Mutations in a nanobody designed against a bacterial four helix bundle protein

Target sequence: MEIVRIVYHLTKNWPREEMYGLTAQIRRAAVSIPANLAEGVGRGGPGEIGRFAQIALGSLYELDTLLYLGVELKYVPQTEVMPVRDRLTTLAKRISSFIRYQEDRK

Starting nanobody, numbered sequentially along the chain: QVKLEESGGGLVQAGGSLRLSCAASGSVSSIFAVGWFRQAPGKEREFVADIYYIGDRTYYADSVKGRFTIYRDNYKNTVYLQMNSLKPEDTAVYYCNALLFDTMEYYWGQGTQVTVSS

A model of the two together, with the target as the first chain:
Amino acid sequence: MEIVRIVYHLTKNWPREEMYGLTAQIRRAAVSIPANLAEGVGRGGPGEIGRFAQIALGSLYELDTLLYLGVELKYVPQTEVMPVRDRLTTLAKRISSFIRYQEDRK
Amino acid sequence: QVKLEESGGGLVQAGGSLRLSCAASGSVSSIFAVGWFRQAPGKEREFVADIYYIGDRTYYADSVKGRFTIYRDNYKNTVYLQMNSLKPEDTAVYYCNALLFDTMEYYWGQGTQVTVSS
């Protein structure tokens, strides 16, 4: 998933002491988005697909918050984070539409 | 980017069968699901069937369940809709779409006409 690649790139040069701290949390939140979408399909049915898509959306908002913290801690400039946050806004809208679609065919 | 080409539409008598094809090219490894939708004149576009590439999970609209079968050819990057026991109310333009895993963006085909005569 493209957002995961971007997040790993953005965090590549963050302080080594964050490898098991903020860097790990950000990367885990990014990976959780596609992982939960896939798990919903694996469990089957529009109900489970929608439920796990909601969990994916939660991970997306966690990622957005953790990117803000990265800017506040000066690990990454705001100018590099802004395009990623724009992508997250778009992805959140698309996941929300996907959830609504699954609810409509339950 | 994904490009979709639908084929297999046409004119058929009630009770007959057609098989629609949706051939994907481009970034096909990113495809999460392919679905079929249809739109009759003066009506809203409606869901027909879809298939999720994880586990080949399929779902059908109630109006087509038991008559239509969606499946894919893992070798050809093509999704098929087998339509049996066709009725005049199945007359519509049929569209396939692909949902991409990385962006959750939909790509649509151009549509293929299915006409079922009495």

All structures and binding effects here are computed, not measured, and may be mistaken.

The first candidate is Asp102Glu + Thr103Trp, in the nanobody's CDR3. Asp102 touches target Met1 and lies near the like-charged Glu2, while Thr103 makes a backbone hydrogen bond to target Arg94. The pair is predicted to improve binding greatly and becomes the baseline. Trp103 keeps that bond, adds one to the Met1 backbone, and packs against target Ile3, Ile6, Arg87 and Leu91. Glu102 stays near Glu2 but reaches Pro34 and bonds to the Ile3 backbone. Covering a largely hydrophobic patch probably outweighs the loss of nanobody Glu105's salt bridge to Arg94, though neither mutation is tested alone.

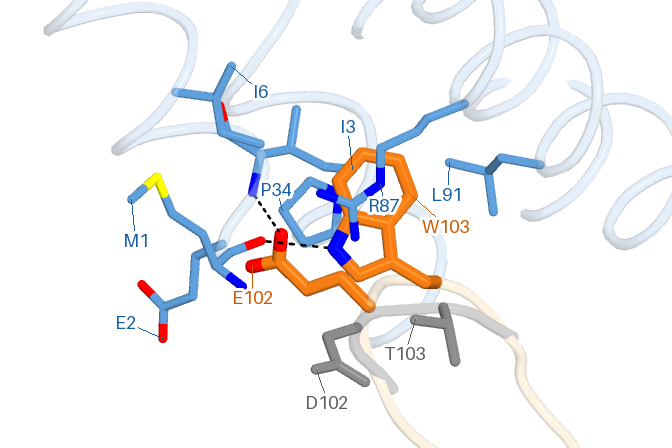
Thr103Trp + Asp102Glu near target Glu2, Ile3, Ile6 and Leu91, with old side chains gray, new ones orange and target residues blue. Dashes in these pictures mark polar contacts in a single prediction; the description keeps to bonds found in a majority of the models.

Tyr52Asp + Ile54Met alters CDR2. Tyr52 rests on target Val41 and Phe98 and hydrogen-bonds to Gln102 and Arg105; Ile54 touches target Ala38 and Val41. The calculation strongly disfavors this candidate and finds no reliable binding arrangement. Replacing an aromatic ring with a short, charged group beside hydrophobic residues is a plausible cause.

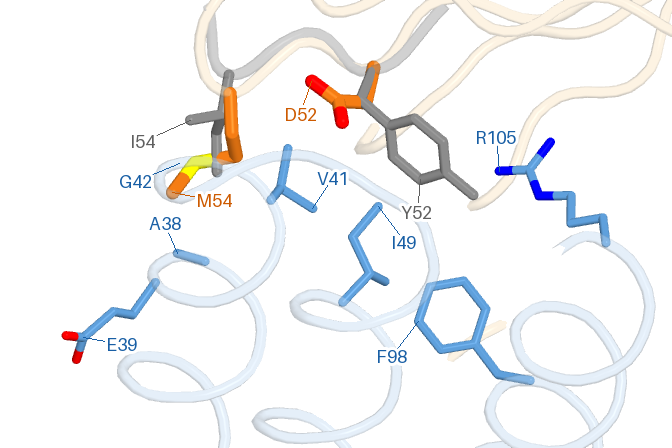
Tyr52Asp + Ile54Met overlaid on the baseline pose, near target Ala38, Val41 and Phe98.

Tyr59Trp + Phe101Trp enlarges two rings. In CDR2, Tyr59 bonds to the target's Gly45 backbone and also contacts Pro46, Ile49 and Arg105. In CDR3, Phe101 lies on target Pro34 and Leu37. The change is expected to hurt. Trp59 gains Gly44 but loses the hydrogen bond and Ile49, Trp101 trades Leu37 for Met1 and Ala38, and neighboring Glu102 leaves Ile3 and Pro34. The bulkier rings may fit these surfaces less closely.

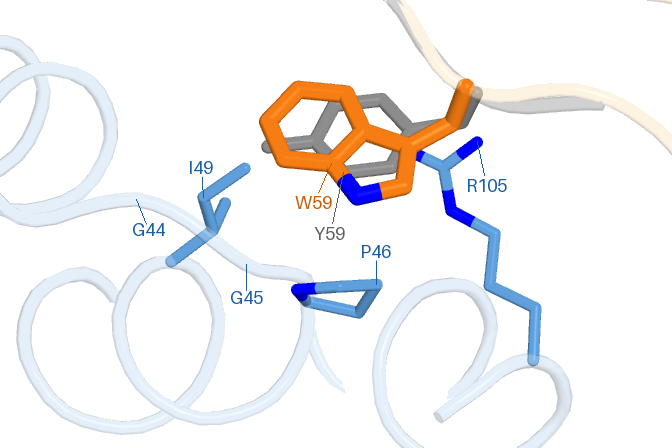
Tyr59Trp beside target Gly44, Gly45, Pro46, Ile49 and Arg105.

Asp50Asn + Tyr52Pro replaces the Tyr52 ring along with a CDR2 acid that hydrogen-bonds to target Tyr101 and forms a salt bridge with Arg105. It is predicted to be highly damaging, and the complex cannot be modelled with confidence. Asparagine lacks the charge for a salt bridge, while proline removes the aromatic surface and may distort the backbone.

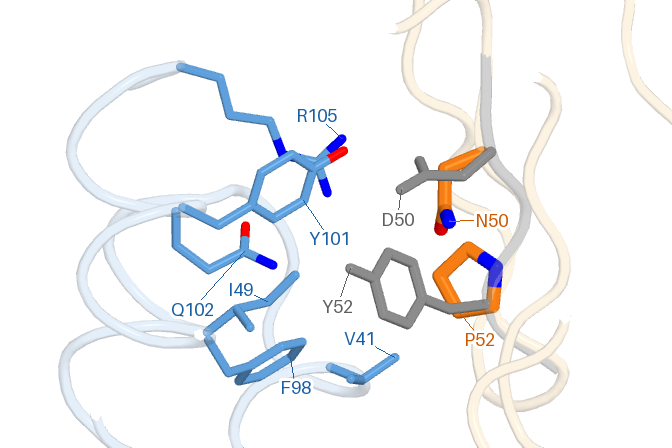
Tyr52Pro + Asp50Asn overlaid on the baseline pose, near target Phe98, Tyr101 and Arg105.

Tyr52His + Trp103Tyr puts smaller aromatics at the positions facing target Val41 and Phe98 and the Ile3, Ile6 and Leu91 patch. By the score it is far inferior, with no dependable pose. Aromatic character alone appears insufficient at one or both sites, where size and shape may also matter.

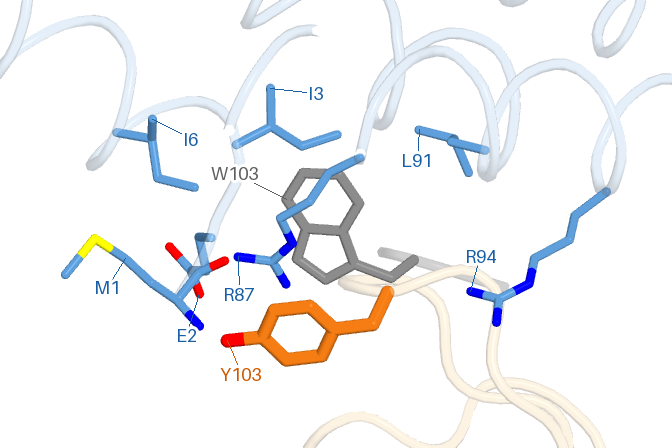
Trp103Tyr overlaid on the baseline pose, near target Ile3, Ile6, Arg87 and Leu91.

In Arg57Tyr + Phe101Met, the CDR2 arginine bonds to the target's Gly42 backbone and touches Gly44, and the phenylalanine covers Pro34 and Leu37. The pair is predicted to be tolerated, with little net change, and is not carried forward. Tyr57 gives up the bond but lies along Gly44 and Gly45, and Met101 preserves the old contacts. Neither original side chain seems essential, although opposing effects could cancel.

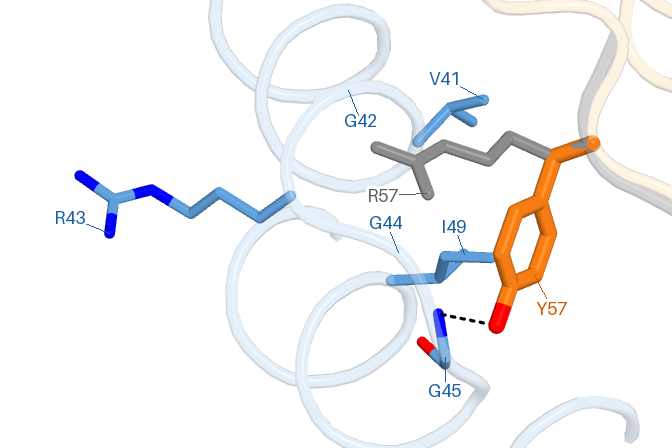
Arg57Tyr beside target residues Val41 to Gly45.

Asp50Glu + Phe101Ile lengthens the acid paired with target Tyr101 and Arg105 and replaces the ring on Pro34 and Leu37. The calculation favors it, making it the new baseline. Both residues keep their partners, and nanobody Glu105 regains packing on target Arg94, while Glu102 loses Ile3 and Pro34. These contacts do not clearly explain the gain; a better reach for glutamate or a snugger fit for isoleucine is possible.

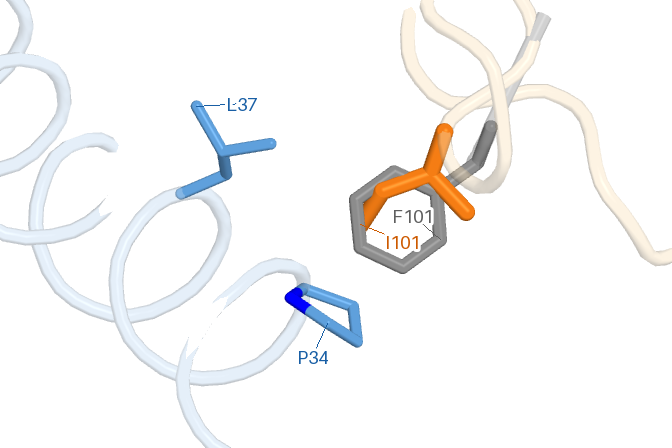
Phe101Ile against target Pro34 and Leu37.

Glu50Asp + Glu102Asp shortens two acids, the first bound to target Tyr101 and Arg105, the second touching Glu2. This is predicted to impair binding severely, leaving the nanobody's placement uncertain. Both aspartates were present in the starting design, so any need for longer side chains would depend on the surrounding mutations. The contacts leave the size of the drop unexplained.

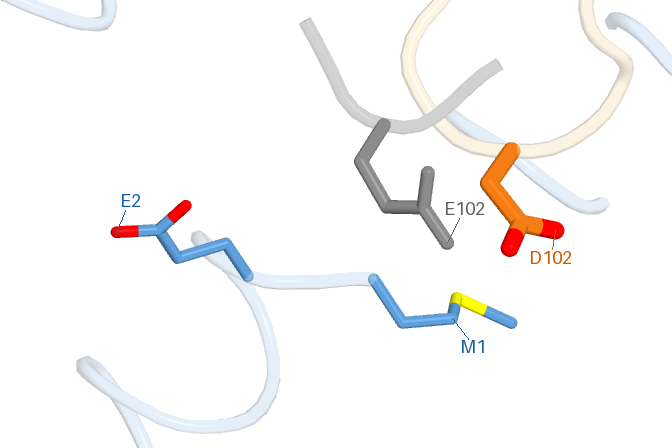
Glu102Asp near target Met1 and Glu2.

Glu105Tyr + Tyr106Phe changes the end of CDR3, where Glu105 packs against and forms a salt bridge with target Arg94, and Tyr106 only grazes Phe98. The candidate is expected to hurt substantially, and no trustworthy complex emerges. Losing the negative charge beside Arg94 may contribute, though the first candidate did well without that salt bridge.

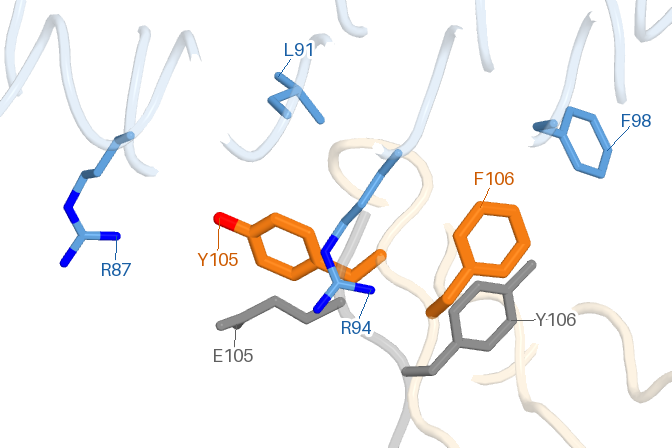
Glu105Tyr + Tyr106Phe near target Leu91, Arg94 and Phe98.

Ser29Asp + Tyr59Phe pairs a CDR1 position that has no consistent target contact with the tyrosine that bonds to the target's Gly45 backbone and touches Ile49 and Arg105. The combination is predicted to be advantageous and becomes the baseline. Phe59 loses the hydrogen bond but keeps the packing and adds Pro46, suggesting that the ring matters more than its hydroxyl. Asp29 makes no steady contact either, but an indirect contribution cannot be excluded.

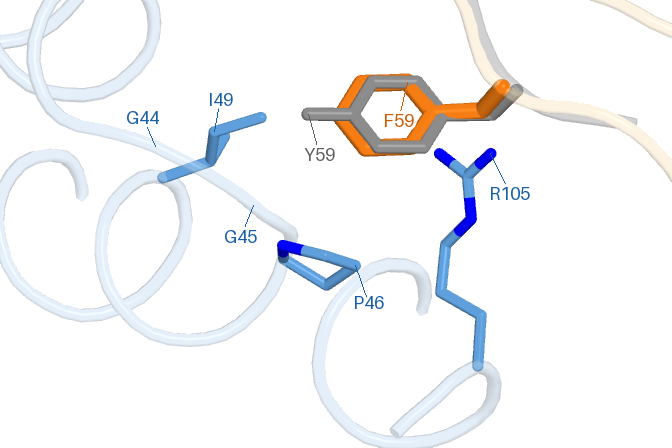
Tyr59Phe beside target Gly45, Pro46, Ile49 and Arg105.

Leu99Arg + Tyr106Gly replaces two CDR3 residues near target Phe98, which the leucine packs against and the tyrosine scarcely reaches. It is far inferior by the score and yields no convincing pose. Arginine brings charge to a hydrophobic contact, and glycine may loosen the loop.

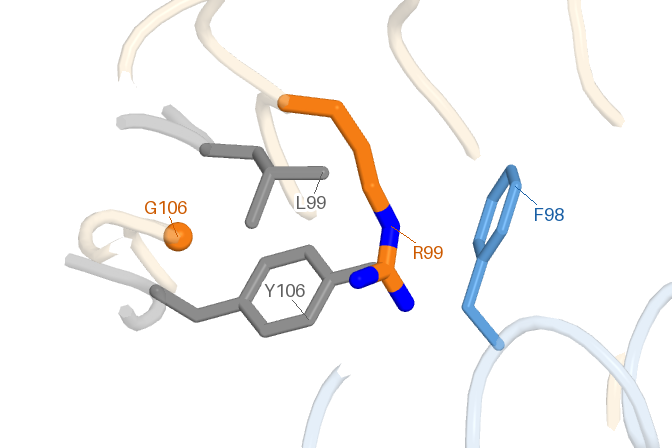
Leu99Arg + Tyr106Gly beside target Phe98.

Next is Tyr52Phe + Glu102Trp. In this baseline, Tyr52 contacts target Val41, Ile49 and Phe98 and hydrogen-bonds to Gln102, while Glu102 touches Glu2. The calculation weighs heavily against the pair, and the binding mode becomes uncertain. Phenylalanine cannot make the hydroxyl's bond, and a second tryptophan beside Trp103 may crowd CDR3; either could be responsible.

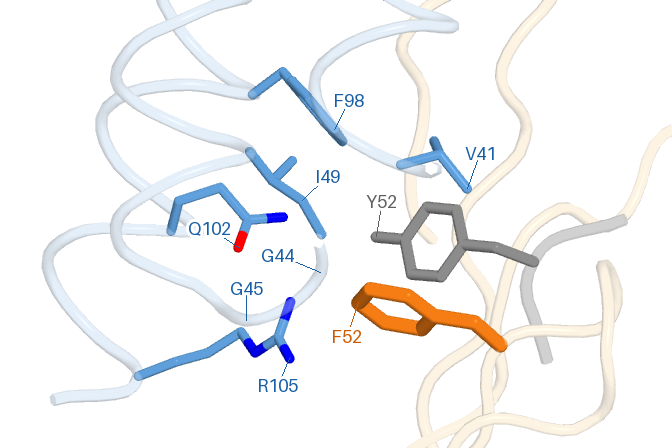
Tyr52Phe near target Val41, Ile49, Phe98 and Gln102.

Tyr52Asp + Tyr106Lys puts charges in place of the ring amid target Val41, Ile49 and Phe98 and the ring at the edge of Phe98. A large impairment of binding is predicted, without a reliable pose. Asp52 has now fared poorly with two different partners, consistent with a need for tyrosine's packing and reach.

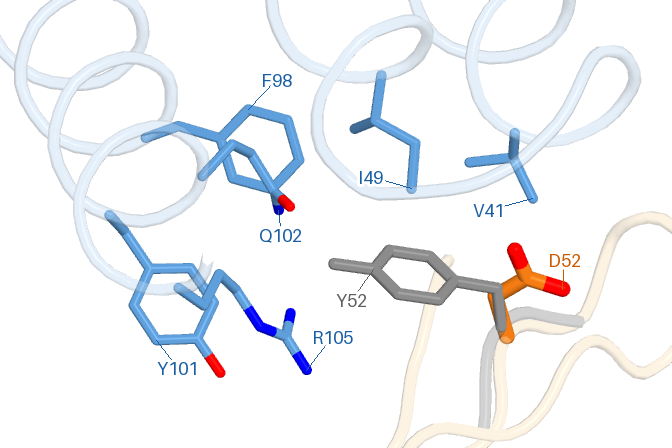
Tyr52Asp overlaid on the baseline pose, near target Val41, Ile49 and Phe98.

Met104Phe + Glu105Tyr introduces adjacent rings into CDR3. Met104 nestles among target Leu37, Leu91, Arg94 and Phe98, and Glu105 rests on Arg94. The candidate is predicted to be very damaging, and its docking is unresolved. A rigid ring may not fit where flexible methionine does, but Tyr105 also appeared in an earlier poor candidate and could account for the loss.

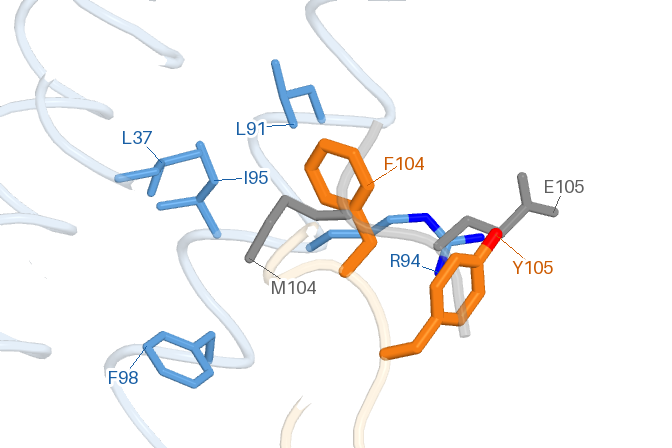
Met104Phe + Glu105Tyr near target Leu37, Leu91, Arg94 and Phe98.

Ile54Ser + Trp103Ile shrinks the side chain on target Ala38 and Val41 and the one spanning Ile3, Ile6, Arg87 and Leu91. It is strongly disfavored by the calculation, which settles on no credible arrangement. Serine offers little nonpolar surface, and isoleucine, although hydrophobic, probably covers much less than tryptophan.

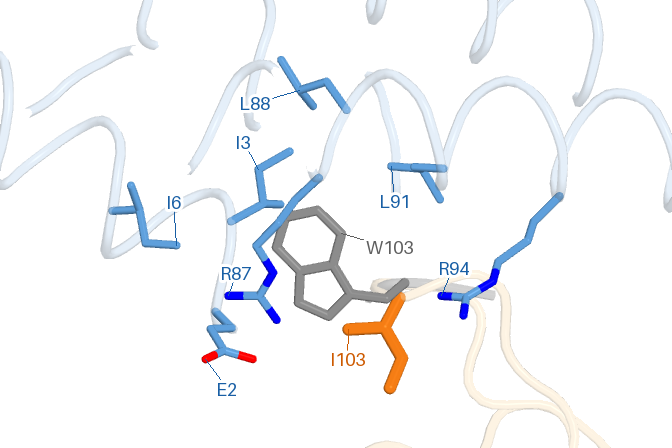
Trp103Ile overlaid on the baseline pose, near target Ile3, Ile6, Arg87 and Leu91.

Trp103Thr + Tyr106Gly restores the starting residue at the target's Ile3, Ile6 and Leu91 patch and removes the side chain skimming Phe98. This is expected to hurt badly, and the modelled complex is unreliable. Uncovering the patch is a likely cause, although Gly106 is shared with another poor candidate and may contribute.

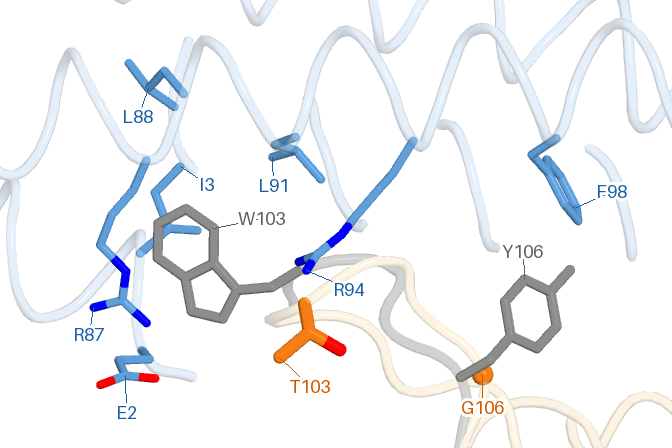
Trp103Thr + Tyr106Gly overlaid on the baseline pose, near target Ile3, Leu91 and Phe98.

Glu50Pro + Ile54Val removes the acid that engages target Tyr101 and Arg105 and trims the contact with Ala38 and Val41. The score ranks it as greatly inferior, with no well-defined pose. Proline can replace neither of glutamate's polar interactions and may disrupt the strand, so it is a likelier cause than the conservative valine.

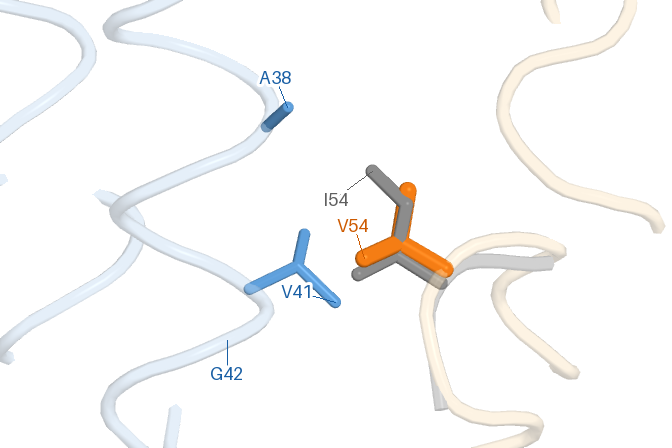
Ile54Val overlaid on the baseline pose, near target Ala38, Val41 and Gly42.

Glu50Arg + Tyr52Leu reverses the charge facing target Arg105 and replaces the tyrosine that contacts Val41, Ile49, Phe98 and Gln102. It is predicted to impair binding sharply, and no placement is secure. Arg50 would probably repel Arg105, while leucine lacks both the ring and its hydroxyl.

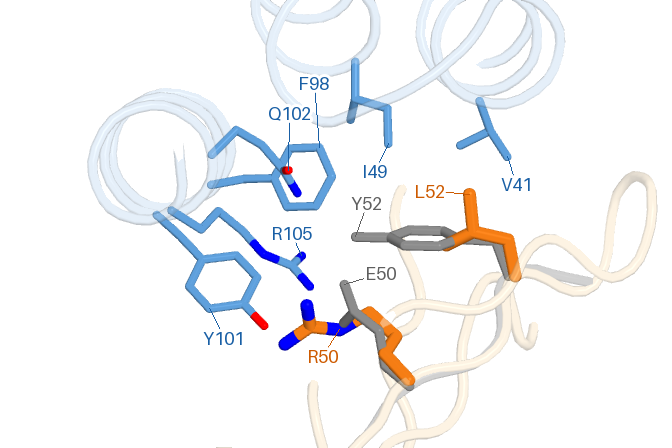
Tyr52Leu + Glu50Arg overlaid on the baseline pose, near target Phe98, Tyr101, Gln102 and Arg105.

The best design overall carries Ser29Asp + Asp50Glu + Tyr59Phe + Phe101Ile + Asp102Glu + Thr103Trp. It is far superior to the starting nanobody by the score, and its interface is modelled with confidence.

Final sequence: QVKLEESGGGLVQAGGSLRLSCAASGSVDSIFAVGWFRQAPGKEREFVAEIYYIGDRTFYADSVKGRFTIYRDNYKNTVYLQMNSLKPEDTAVYYCNALLIEWMEYYWGQGTQVTVSS

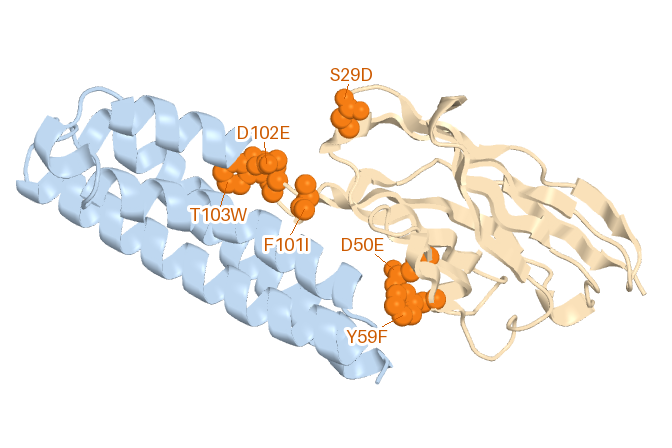
The final complex, with the target pale blue, the nanobody pale orange and side chains that differ from the start as orange spheres.

Against this target, the predictions favor broad hydrophobic coverage of the helices, supported by a few polar contacts. In CDR3, that means a large tryptophan at 103 over target Ile3, Ile6 and Leu91, flexible Met104 between Leu37, Leu91 and Phe98, Leu99 on Phe98, and a moderately sized nonpolar residue such as Ile101 on Pro34 and Leu37. The favored design also keeps glutamates at 102 and 105, beside target Glu2 and Arg94.

In CDR2, the predictions favor an acid at 50, glutamate in the best design, for target Tyr101 and Arg105, and tyrosine at 52 to cover Val41, Ile49 and Phe98 while bonding to Gln102. Ile54 and CDR1's Phe32 cover target Ala38 and Val41, a plain phenyl ring at 59 suits Gly45, Pro46 and Ile49, and position 57 appears more permissive.

The calculation disfavors candidates that replace Tyr52, shrink Trp103, remove the negative charge at 50 or 105, put charge at 99, strip the ring from 106, or place tryptophan at both 59 and 101. Because every mutation was tested in a pair, these preferences for individual positions remain inferences.